Q: Which surface of the bacterial ribonuclease VapC does this antibody Fv cover?

Target: MILVDTSAWIEFLRDTGSPSCERVTELLGLEIATCDPVRMEVFAGARDEAHLRSLRGLLARATTLETSPTDYEDAAALYRGCRRGGETVRKLIDCLIAAHAIRAHIPLLQADANFDVLARHTPLMLDRV

Starting design: VH: EVQLVESGGGLVQPGGSLRLSCAASGYTSDDYLIHWVRQAPGKGLEWIGGIDLDDGDTIFSPKFKGRFTISADTSKNTAYLQMNSLRAEDTAVYYCARTGSGGVFAYWGQGTLVTVSS VL: DIQMTQSPSSLSASVGDRVTITCRASSSSGVGVVHWYQQKPGKAPKLLIYSASILQSGVPSRFSGSRSGTDFTLTISSLQPEDFATYYCQQYNYKSYSWTFGQGTKVEIK

Structure prediction before any mutation:
């Protein structure tokens, strides 16, 4: 099972042909995970109600990892840990997404350099393509 | 191109004090730490603490907090290790190291020997 | 808090042998990635592998690293005379903001 980050979904939805775009296509036939922070970011990008329904249908095939209050505390710890380790993650929501993957012990598929920073300082596993 | 030069080591009597300097040169990033690591003769590596040269924030191994302090002069890209109330067991080679990508100690100085002996 | 225990503490091996050194964290709490260093007598440590498995520039491809849970492994596929050294693992704890070295593994050629 692999948690698919918003950045990888965007690559897939834009049909970029990137390695992460192709990886999402492969994973649609397998077990994938999502979480509410990813769902929030993907749905916020909808242009109209028809598009939103399509995005909901797409993400409905994933297993949703429920967000715990400890994920927020862990996200803060991940941010501070990277910063005190010498690198800054620019978006706290990426730390929150990483907290879900770490707690579930599953890799994260992404296309955002912030997750490379997290993987260098924390136990976050990346599904590298 | 990144270089670290330690200085200030030498012989000191028990109970004495010594200040070590780590002069860093070569630019790699605004977000990096300078760390102090020591190695007693025939022993392993032991992390003492580190400092962020940008804001002066320090972190310490719990073992060394209290007797040792770390400071910096950011205008000179220099970190300092102040050691007080020295004991024979503080005899070691003292290294400074600078983090590279991923918080790894990618750059090391040659070390400076501190001998605490009467 | 987190201790890093290396196994073995020392070993003797012949040129050409495959050498494996293991480093285990005492707990998974806040343990990030593990790095590997080589130190020759009288010299500063030298970075070999960072982030468990990535070779530092200029390090021979006979060196490799891997991870399985809280166990981290350094492998030398075919030991060379210049690989006589002491090897240290190091972890960063992202919750306590601390770096911990393993106790070291001395590799003797012969």
């Amino acid at each position: 099972m692999i948690l698919v980050d918003t950045s990888a979904w965007i690559e897939f939805l834009r049909d970029t042909g990137s390695p992460s775009c192709e990886r999402v296509t492969e994973l649609l036939g397998l077990e994938i995970a999502t979480c509410d922070p990813v769902r929030m970011e993907v749905f916020a990008g909808a242009r109209d109600e028809a598009h939103l329904r399509s995005l909901r249908g797409l993400l409905a095939r994933a297993t949703t990892l429920e967000t715990s209050p400890t994920d927020y505390e862990d996200a803060a710890a991940l941010y501070r840990g990277c910063r005190r380790g010498g690198e800054t993650v620019r978006k706290l929501i990426d730390c929150l997404i990483a907290a879900h993957a770490i707690r579930a012990h599953i890799p994260l598929l992404q296309a955002d350099a912030n997750f490379d920073v997290l993987a260098r300082h924390t136990p976050l596993m990346l599904d590298r393509v | 191109e990144v270089q670290l030069v330690e200085s200030g080591g030498g012989l000191v009597q028990p109970g004495g004090s010594l200040r070590l300097s780590c002069a860093a040169s070569g630019y790699t990033s605004d977000d990096y730490l300078i760390h102090w690591v020591r190695q007693a003769p025939g022993k392993g590596l032991e992390w003492i603490g580190g400092i962020d040269l940008d804001d002066g924030d320090t972190i310490f191994s719990p073992k060394f907090k209290g007797r040792f302090t770390i400071s910096a002069d950011t205008s000179k890209n220099t970190a300092y290790l102040q050691m007080n109330s020295l004991r024979a067991e503080d005899t070691a080679v003292y290294y400074c190291a600078r983090t590279g990508s991923g918080g790894v100690f990618a750059y090391w100085g040659q070390g400076t020997l501190v001998t605490v002996s009467s | 808090d987190i201790q890093m225990t290396q196994s073995p503490s020392s070993l003797s091996a012949s040129v050409g042998d495959r050498v494996t050194i293991t480093c285990r964290a005492s707990s998974s709490s806040g343990v990030g990635v593990v790095h590997w260093y080589q130190q020759k007598p009288g010299k500063a440590p030298k970075l070999l592998i960072y982030s468990a498995s990535i070779l530092q520039s200029g390090v021979p491809s006979r060196f490799s690293g891997s991870r399985s849970g809280t166990d981290f492994t350094l492998t030398i596929s075919s030991l060379q005379p210049e690989d006589f050294a002491t090897y240290y693992c190091q972890q960063y704890n992202y919750k306590s903001y601390s770096w911990t070295f393993g106790q070291g593994t001395k590799v003797e050629i012969k």

A: It covers an arginine-rich helical stretch from Asp74 to Gly85, the loop after it, and a neighbouring patch around Arg120 to Pro123. Binder residues carry H: or L: for the heavy or light chain, numbered sequentially along each, and target residues have no prefix. All structures and outcomes here are computed from predicted models of the complex, not measured.

Q: What does tyrosine in place of H:Gly102 do?

A: It is predicted to be deleterious. This CDR-H3 glycine only grazes Glu87, Arg120 and His121, and with tyrosine the complex cannot be modelled reliably. The starting interface may not accommodate a ring here.

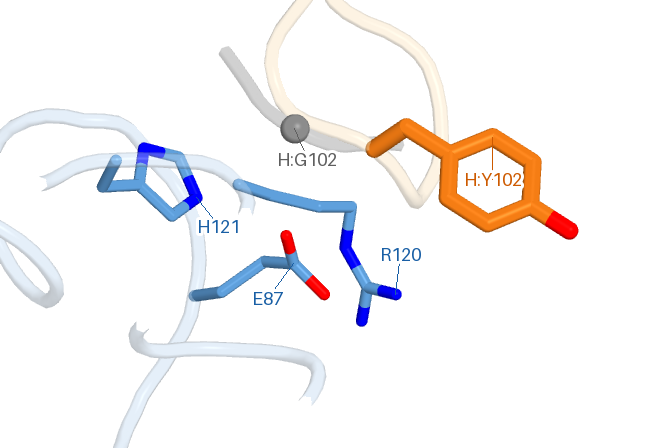
Tyrosine in place of H:Gly102 near Glu87, Arg120 and His121, with the old side chain gray, the new one orange and target residues blue. The close-ups each come from a single predicted structure, whose polar contacts are dashed; only those that persist from model to model count as bonds in the text.

Q: And glycine in place of L:Lys95?

A: The modelled interaction gets weaker. This CDR-L3 lysine has no steady target contact, yet without it the binder's placement becomes uncertain. Losing a positive charge near Asp74 could matter, as could a floppier loop.

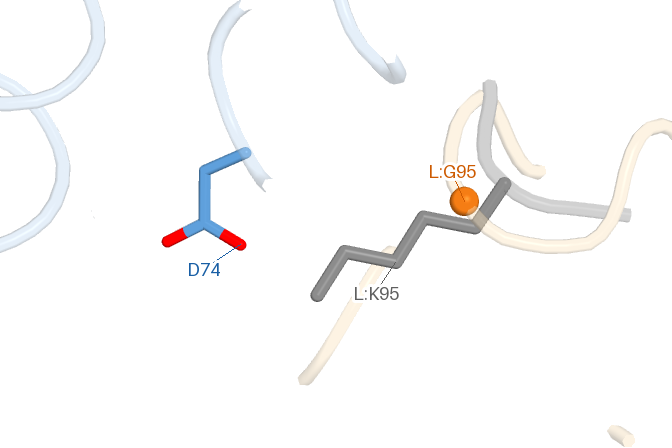
Glycine in place of L:Lys95, with Asp74.

Q: What about phenylalanine in place of L:Tyr94?

A: Predicted affinity is lower. The CDR-L3 tyrosine rests against Leu78, Thr122 and Pro123, bridging both parts of the site, while the variant finds no dependable position. Only a hydroxyl is removed, and since it has no identified hydrogen bond to the target, the contacts leave this unexplained.

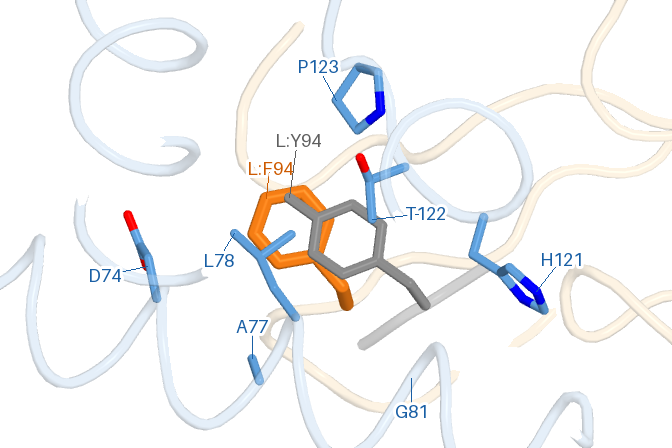
Phenylalanine in place of L:Tyr94, among Leu78, Thr122 and Pro123.

Q: How does methionine in place of L:Tyr97 fare?

A: That design is predicted to bind worse. The tyrosine, also in CDR-L3, hydrogen-bonds to Arg80 and lies along Arg80, Gly81 and Arg84. Methionine has neither ring nor hydroxyl, but with no trustworthy model of the variant, it is unclear whether either loss is responsible.

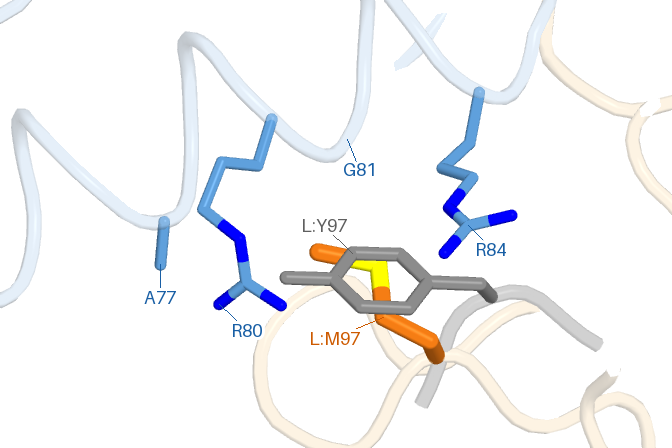
Methionine in place of L:Tyr97, beside Arg80, Gly81 and Arg84.

Q: Suppose a design combines glutamate in place of H:Asp31, alanine in place of H:Leu33, asparagine in place of H:Ser101 and serine in place of L:Gly32?

A: Together they are predicted to be deleterious. H:Leu33 sits against Gly85, and alanine has less reach, while the other original residues only skim the target. No convincing complex emerges, and no single replacement can be blamed.

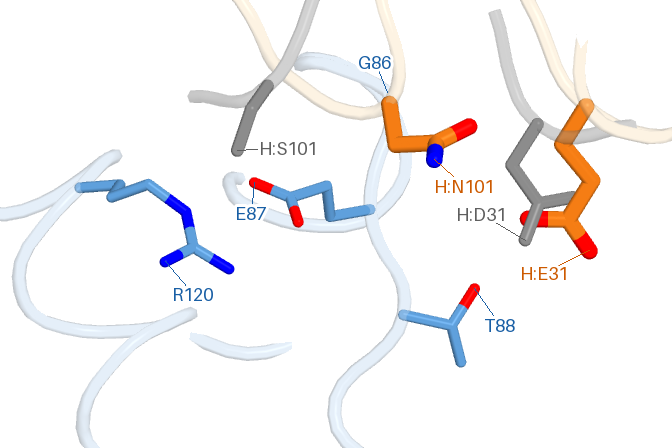
Glutamate in place of H:Asp31 and asparagine in place of H:Ser101, laid onto the earlier pose near Gly86, Glu87, Thr88 and Arg120.

Q: What happens with tyrosine in place of L:Lys95?

A: Predicted affinity is lower, and the binding geometry is unresolved. Both a tiny residue and a large aromatic one fare worse than lysine, which suggests that its charge helps even without a steady contact.

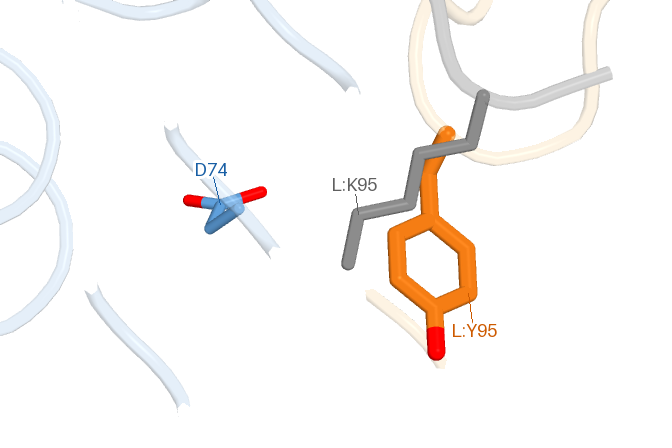
Tyrosine in place of L:Lys95, with Asp74.

Q: And valine in place of L:Gly32?

A: The modelled interaction gets weaker. This CDR-L1 glycine brushes His121, Thr122 and Pro123, and valine leaves the docking in doubt. A branched side chain may crowd that patch or strain the loop.

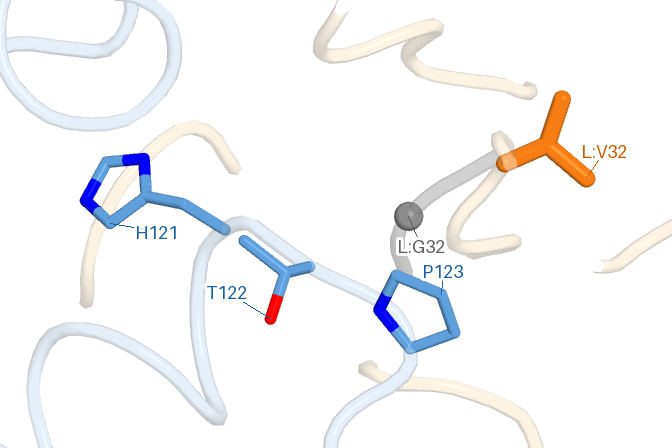
Valine in place of L:Gly32, near His121, Thr122 and Pro123.

Q: What about methionine in place of H:Asp31, leucine in place of L:Val33, alanine in place of L:Tyr92 and aspartate in place of L:Tyr94, all together?

A: The combination is predicted to bind worse, with no reliable arrangement on the target. Originally H:Asp31 lightly meets Gly86 and Thr88, L:Val33 leans on Arg120, and L:Tyr92 lies over Gly81 and Gly85, hydrogen-bonding to their backbone. Removing that ring along with L:Tyr94's is a plausible cause, though the effects cannot be separated.

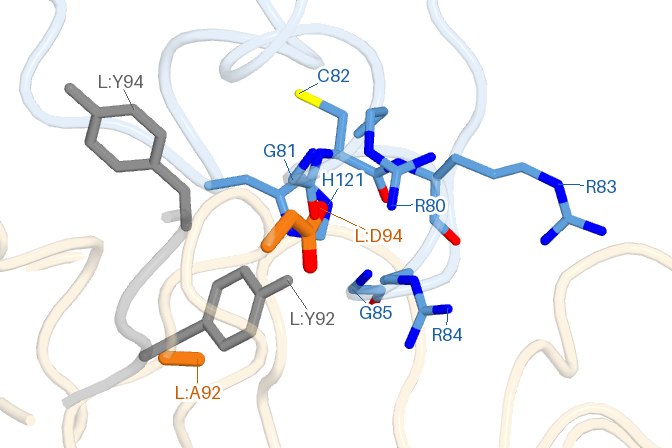
Aspartate in place of L:Tyr94 and alanine in place of L:Tyr92, laid onto the earlier pose near Gly81, Arg84, Gly85 and His121.

Q: What does proline in place of L:Val33 do?

A: It is predicted to be beneficial, and this design becomes the running best. Proline presses against Arg120 just as valine does, and L:Tyr94 gains a contact with Ala77. Proline's ring restricts the backbone, so it may hold CDR-L1 in a shape that seats the neighbouring loop better.

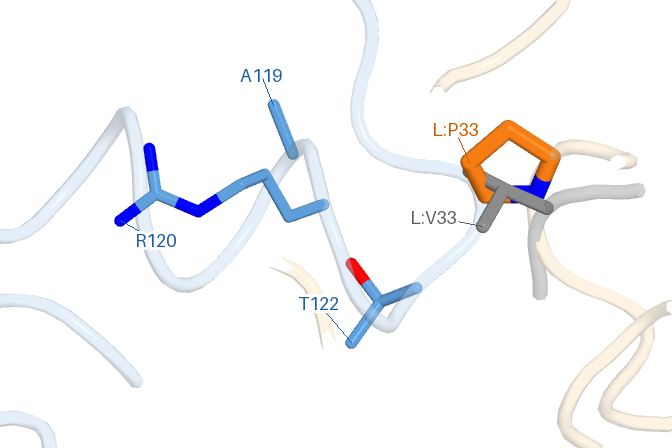
Proline in place of L:Val33, beside Ala119, Arg120 and Thr122.

Q: On that background, what about tryptophan in place of H:Leu33?

A: The modelled interaction gets stronger, so the tryptophan stays. In the proline design this CDR-H1 leucine contacts Gly86, whereas tryptophan lies against Arg84. A broad indole ring is a good partner for arginine's long chain and flat, charged tip, which may explain the gain.

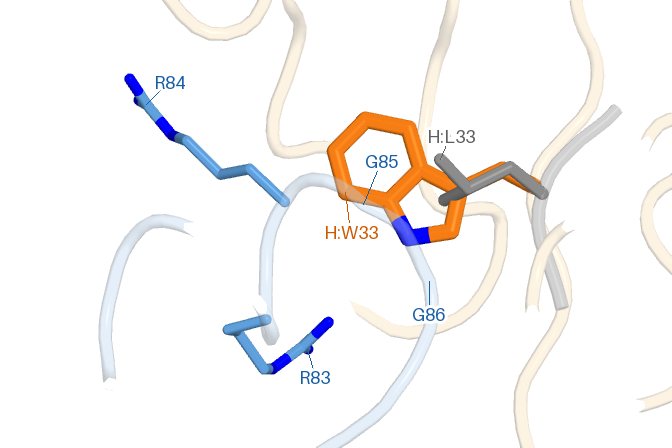
Tryptophan in place of H:Leu33, near Arg83, Arg84, Gly85 and Gly86.

Q: And phenylalanine in place of L:Tyr97?

A: It is predicted to be neutral, and the running best keeps tyrosine. The ring still covers Arg80, Gly81 and Arg84, but the hydrogen bond to Arg80 goes, while H:Trp33 gains one to the backbone of Arg83. The hydroxyl seems dispensable here, or its loss is offset.

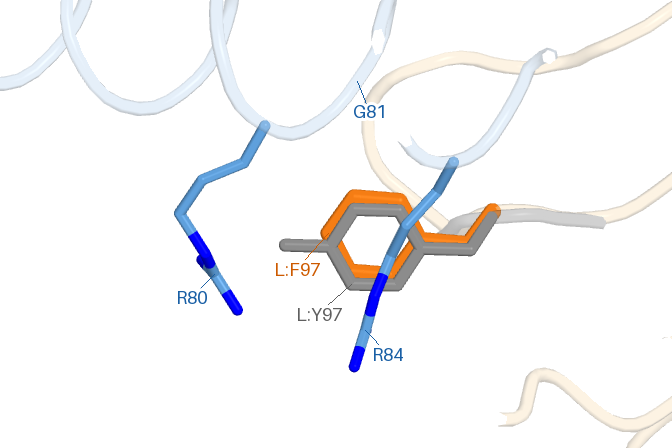
Phenylalanine in place of L:Tyr97, beside Arg80, Gly81 and Arg84.

Q: How does serine in place of L:Val31 fare?

A: Predicted affinity is higher, and serine is carried forward. Both residues make only glancing contact with Thr122 and Pro123, but L:Tyr92 now also meets His121. The benefit looks indirect, perhaps because a smaller residue lets CDR-L1 settle differently.

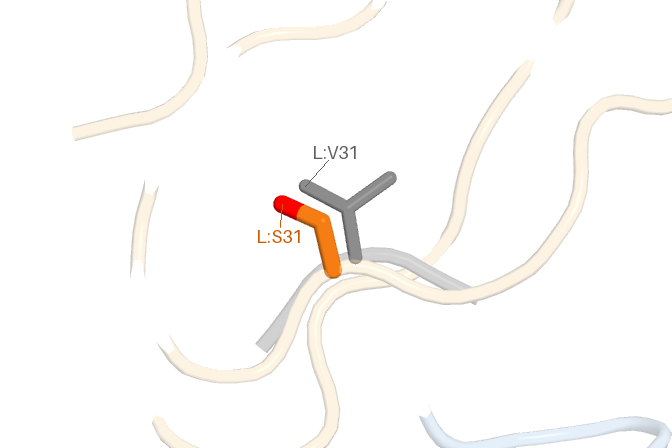
Serine in place of L:Val31, with no target residue close enough to be drawn.

Q: What happens with tryptophan in place of L:Tyr94?

A: The design is predicted to bind worse and is set aside. Tryptophan keeps tyrosine's contacts with Ala77, Leu78, Gly81, Thr122 and Pro123 and adds His121, while H:Asp52 gains a salt bridge to Arg83. However, L:Tyr92 gives up its packing against Gly81 and His121 and meets Arg84 instead. The larger ring may displace its neighbour, though size cannot explain the earlier phenylalanine result.

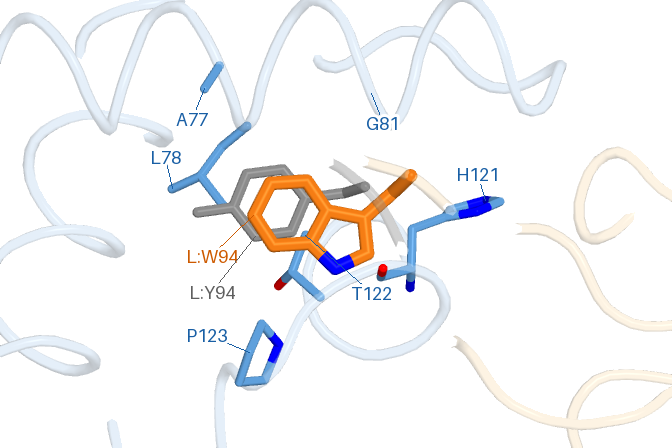
Tryptophan in place of L:Tyr94, among Ala77, Leu78, Gly81, His121, Thr122 and Pro123.

Q: Suppose a design has glutamate in place of H:Ser101, tyrosine in place of H:Gly102, serine in place of L:Gly30 and glycine in place of L:Ser31?

A: The modelled interaction gets stronger, and all four enter the running best. H:Gly102's backbone hydrogen bond to His121 gives way to a tyrosine lying against Glu87 and Arg120. H:Glu101 just reaches Glu87, where serine has no steady contact, and the light-chain pair remains at the fringe near Pro123. The ring is the clearest new contact, but it cannot take sole credit. Alone on the starting design it is predicted to be deleterious, so its value apparently depends on its surroundings.

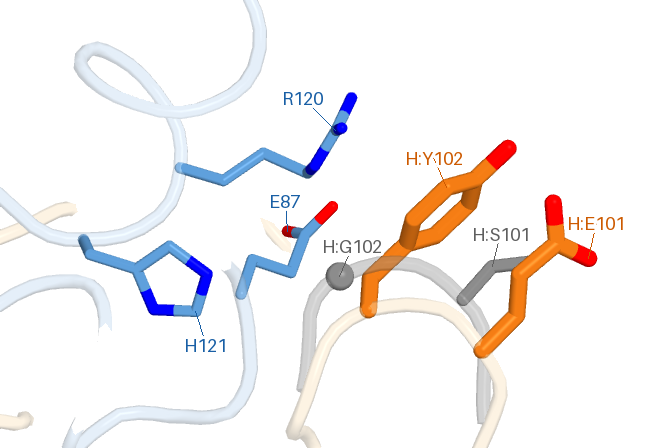
Tyrosine in place of H:Gly102 and glutamate in place of H:Ser101, near Glu87, Arg120 and His121.

Q: What about leucine in place of H:Trp33, serine in place of H:Glu101, glycine in place of H:Tyr102 and valine in place of L:Pro33?

A: Predicted affinity is far lower, so these returns to the starting residues are dropped. Leucine still meets Arg84, but the ring against Glu87 and Arg120 is gone, and valine contacts His121 and Thr122 rather than Arg120. L:Tyr92 loses its hydrogen bond to Gly85, and L:Tyr94 leaves Gly81. New hydrogen bonds from H:Ser101 to Glu87, H:Gly102 to His121 and L:Ser51 to Arg120 do not compensate. As a group, the ring-bearing residues seem to matter more than these polar links.

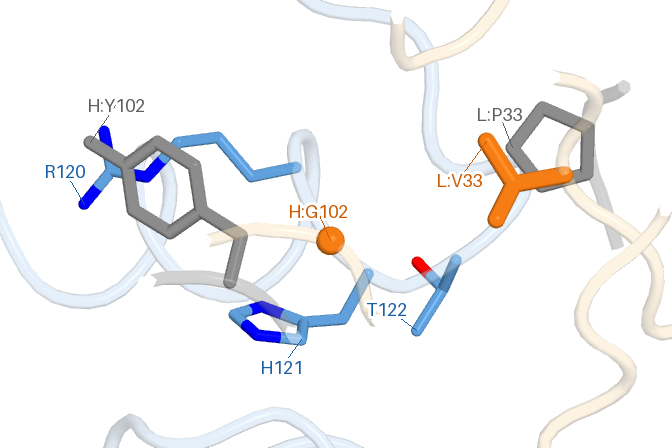
Glycine in place of H:Tyr102 and valine in place of L:Pro33, with the old binder laid onto the new pose near Arg120, His121 and Thr122.

Q: And phenylalanine in place of L:Gly32?

A: It is predicted to be deleterious, so glycine stays. The ring turns a light touch into firm contact with Pro123. Elsewhere H:Trp33 hydrogen-bonds to the backbone of Arg83, L:Pro33 meets His121 and L:Trp99 meets Gly85, but L:Tyr94 loses Ala77. As with valine, added bulk may disturb the way the light-chain loops sit.

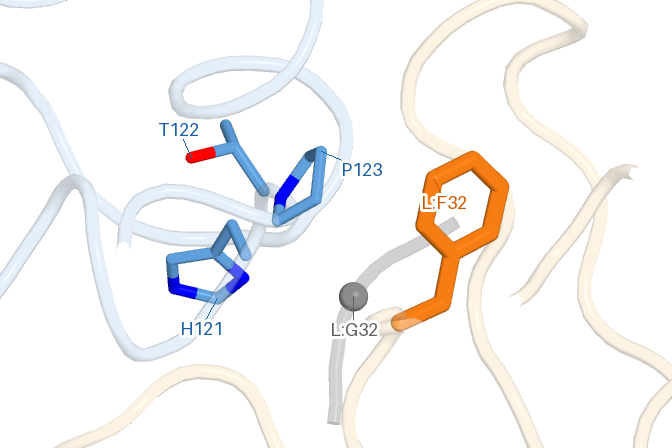
Phenylalanine in place of L:Gly32, near His121, Thr122 and Pro123.

Q: What does serine in place of L:Tyr97 do?

A: Predicted affinity is about the same, and the running best is unchanged. Serine retains the contact with Arg84 but loses Gly81 and Arg80, hydrogen bond included. The ring therefore looks dispensable at this stage. Methionine's poorer result on the starting design may reflect a more fragile interface there.

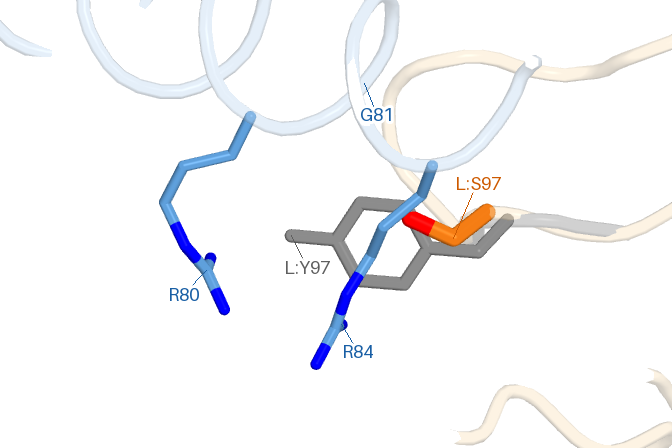
Serine in place of L:Tyr97, beside Arg80, Gly81 and Arg84.

Q: Which design is best overall?

A: It is the one with H:Trp33, H:Glu101, H:Tyr102, L:Ser30, L:Gly31 and L:Pro33. It is predicted to bind far better than the start, and its interface is modelled with confidence.

Final design: VH: EVQLVESGGGLVQPGGSLRLSCAASGYTSDDYWIHWVRQAPGKGLEWIGGIDLDDGDTIFSPKFKGRFTISADTSKNTAYLQMNSLRAEDTAVYYCARTGEYGVFAYWGQGTLVTVSS VL: DIQMTQSPSSLSASVGDRVTITCRASSSSSGGPVHWYQQKPGKAPKLLIYSASILQSGVPSRFSGSRSGTDFTLTISSLQPEDFATYYCQQYNYKSYSWTFGQGTKVEIK

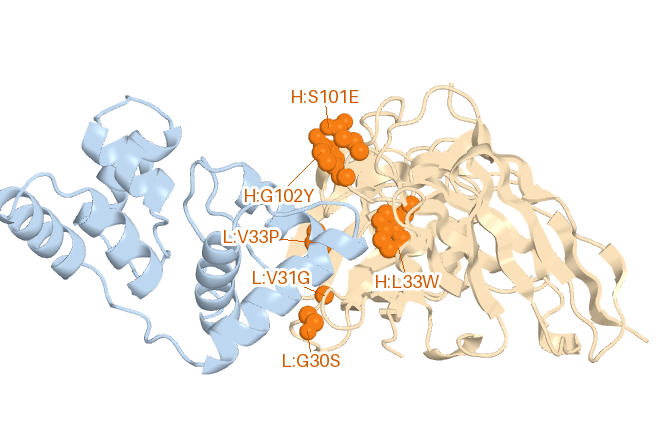
The whole final complex, with the target pale blue, the binder pale orange and side chains that differ from the start as orange spheres.

Q: So what does this target want from a binder?

A: The predictions favor rings against its arginines and exposed backbone. H:Trp33 lies on Arg84, supported by H:Ile59 and a salt bridge from H:Asp57. L:Pro33 meets Arg120, as does H:Tyr102, which is favored only in company with other replacements. L:Tyr92 covers Gly81 and Gly85 and hydrogen-bonds to their backbone, while L:Tyr94 spans from Ala77 and Leu78 to Thr122 and Pro123.

They also favor keeping the positive L:Lys95, which forms a salt bridge with Asp74 in the final model, and small residues at L:31 and L:32. L:Tyr97 is more forgiving than its contacts suggest, tolerating phenylalanine or serine in the improved designs. The things to avoid are bulk at L:32, even close aromatic substitutes for L:Tyr94, and giving up several rings at once in exchange for hydrogen bonds.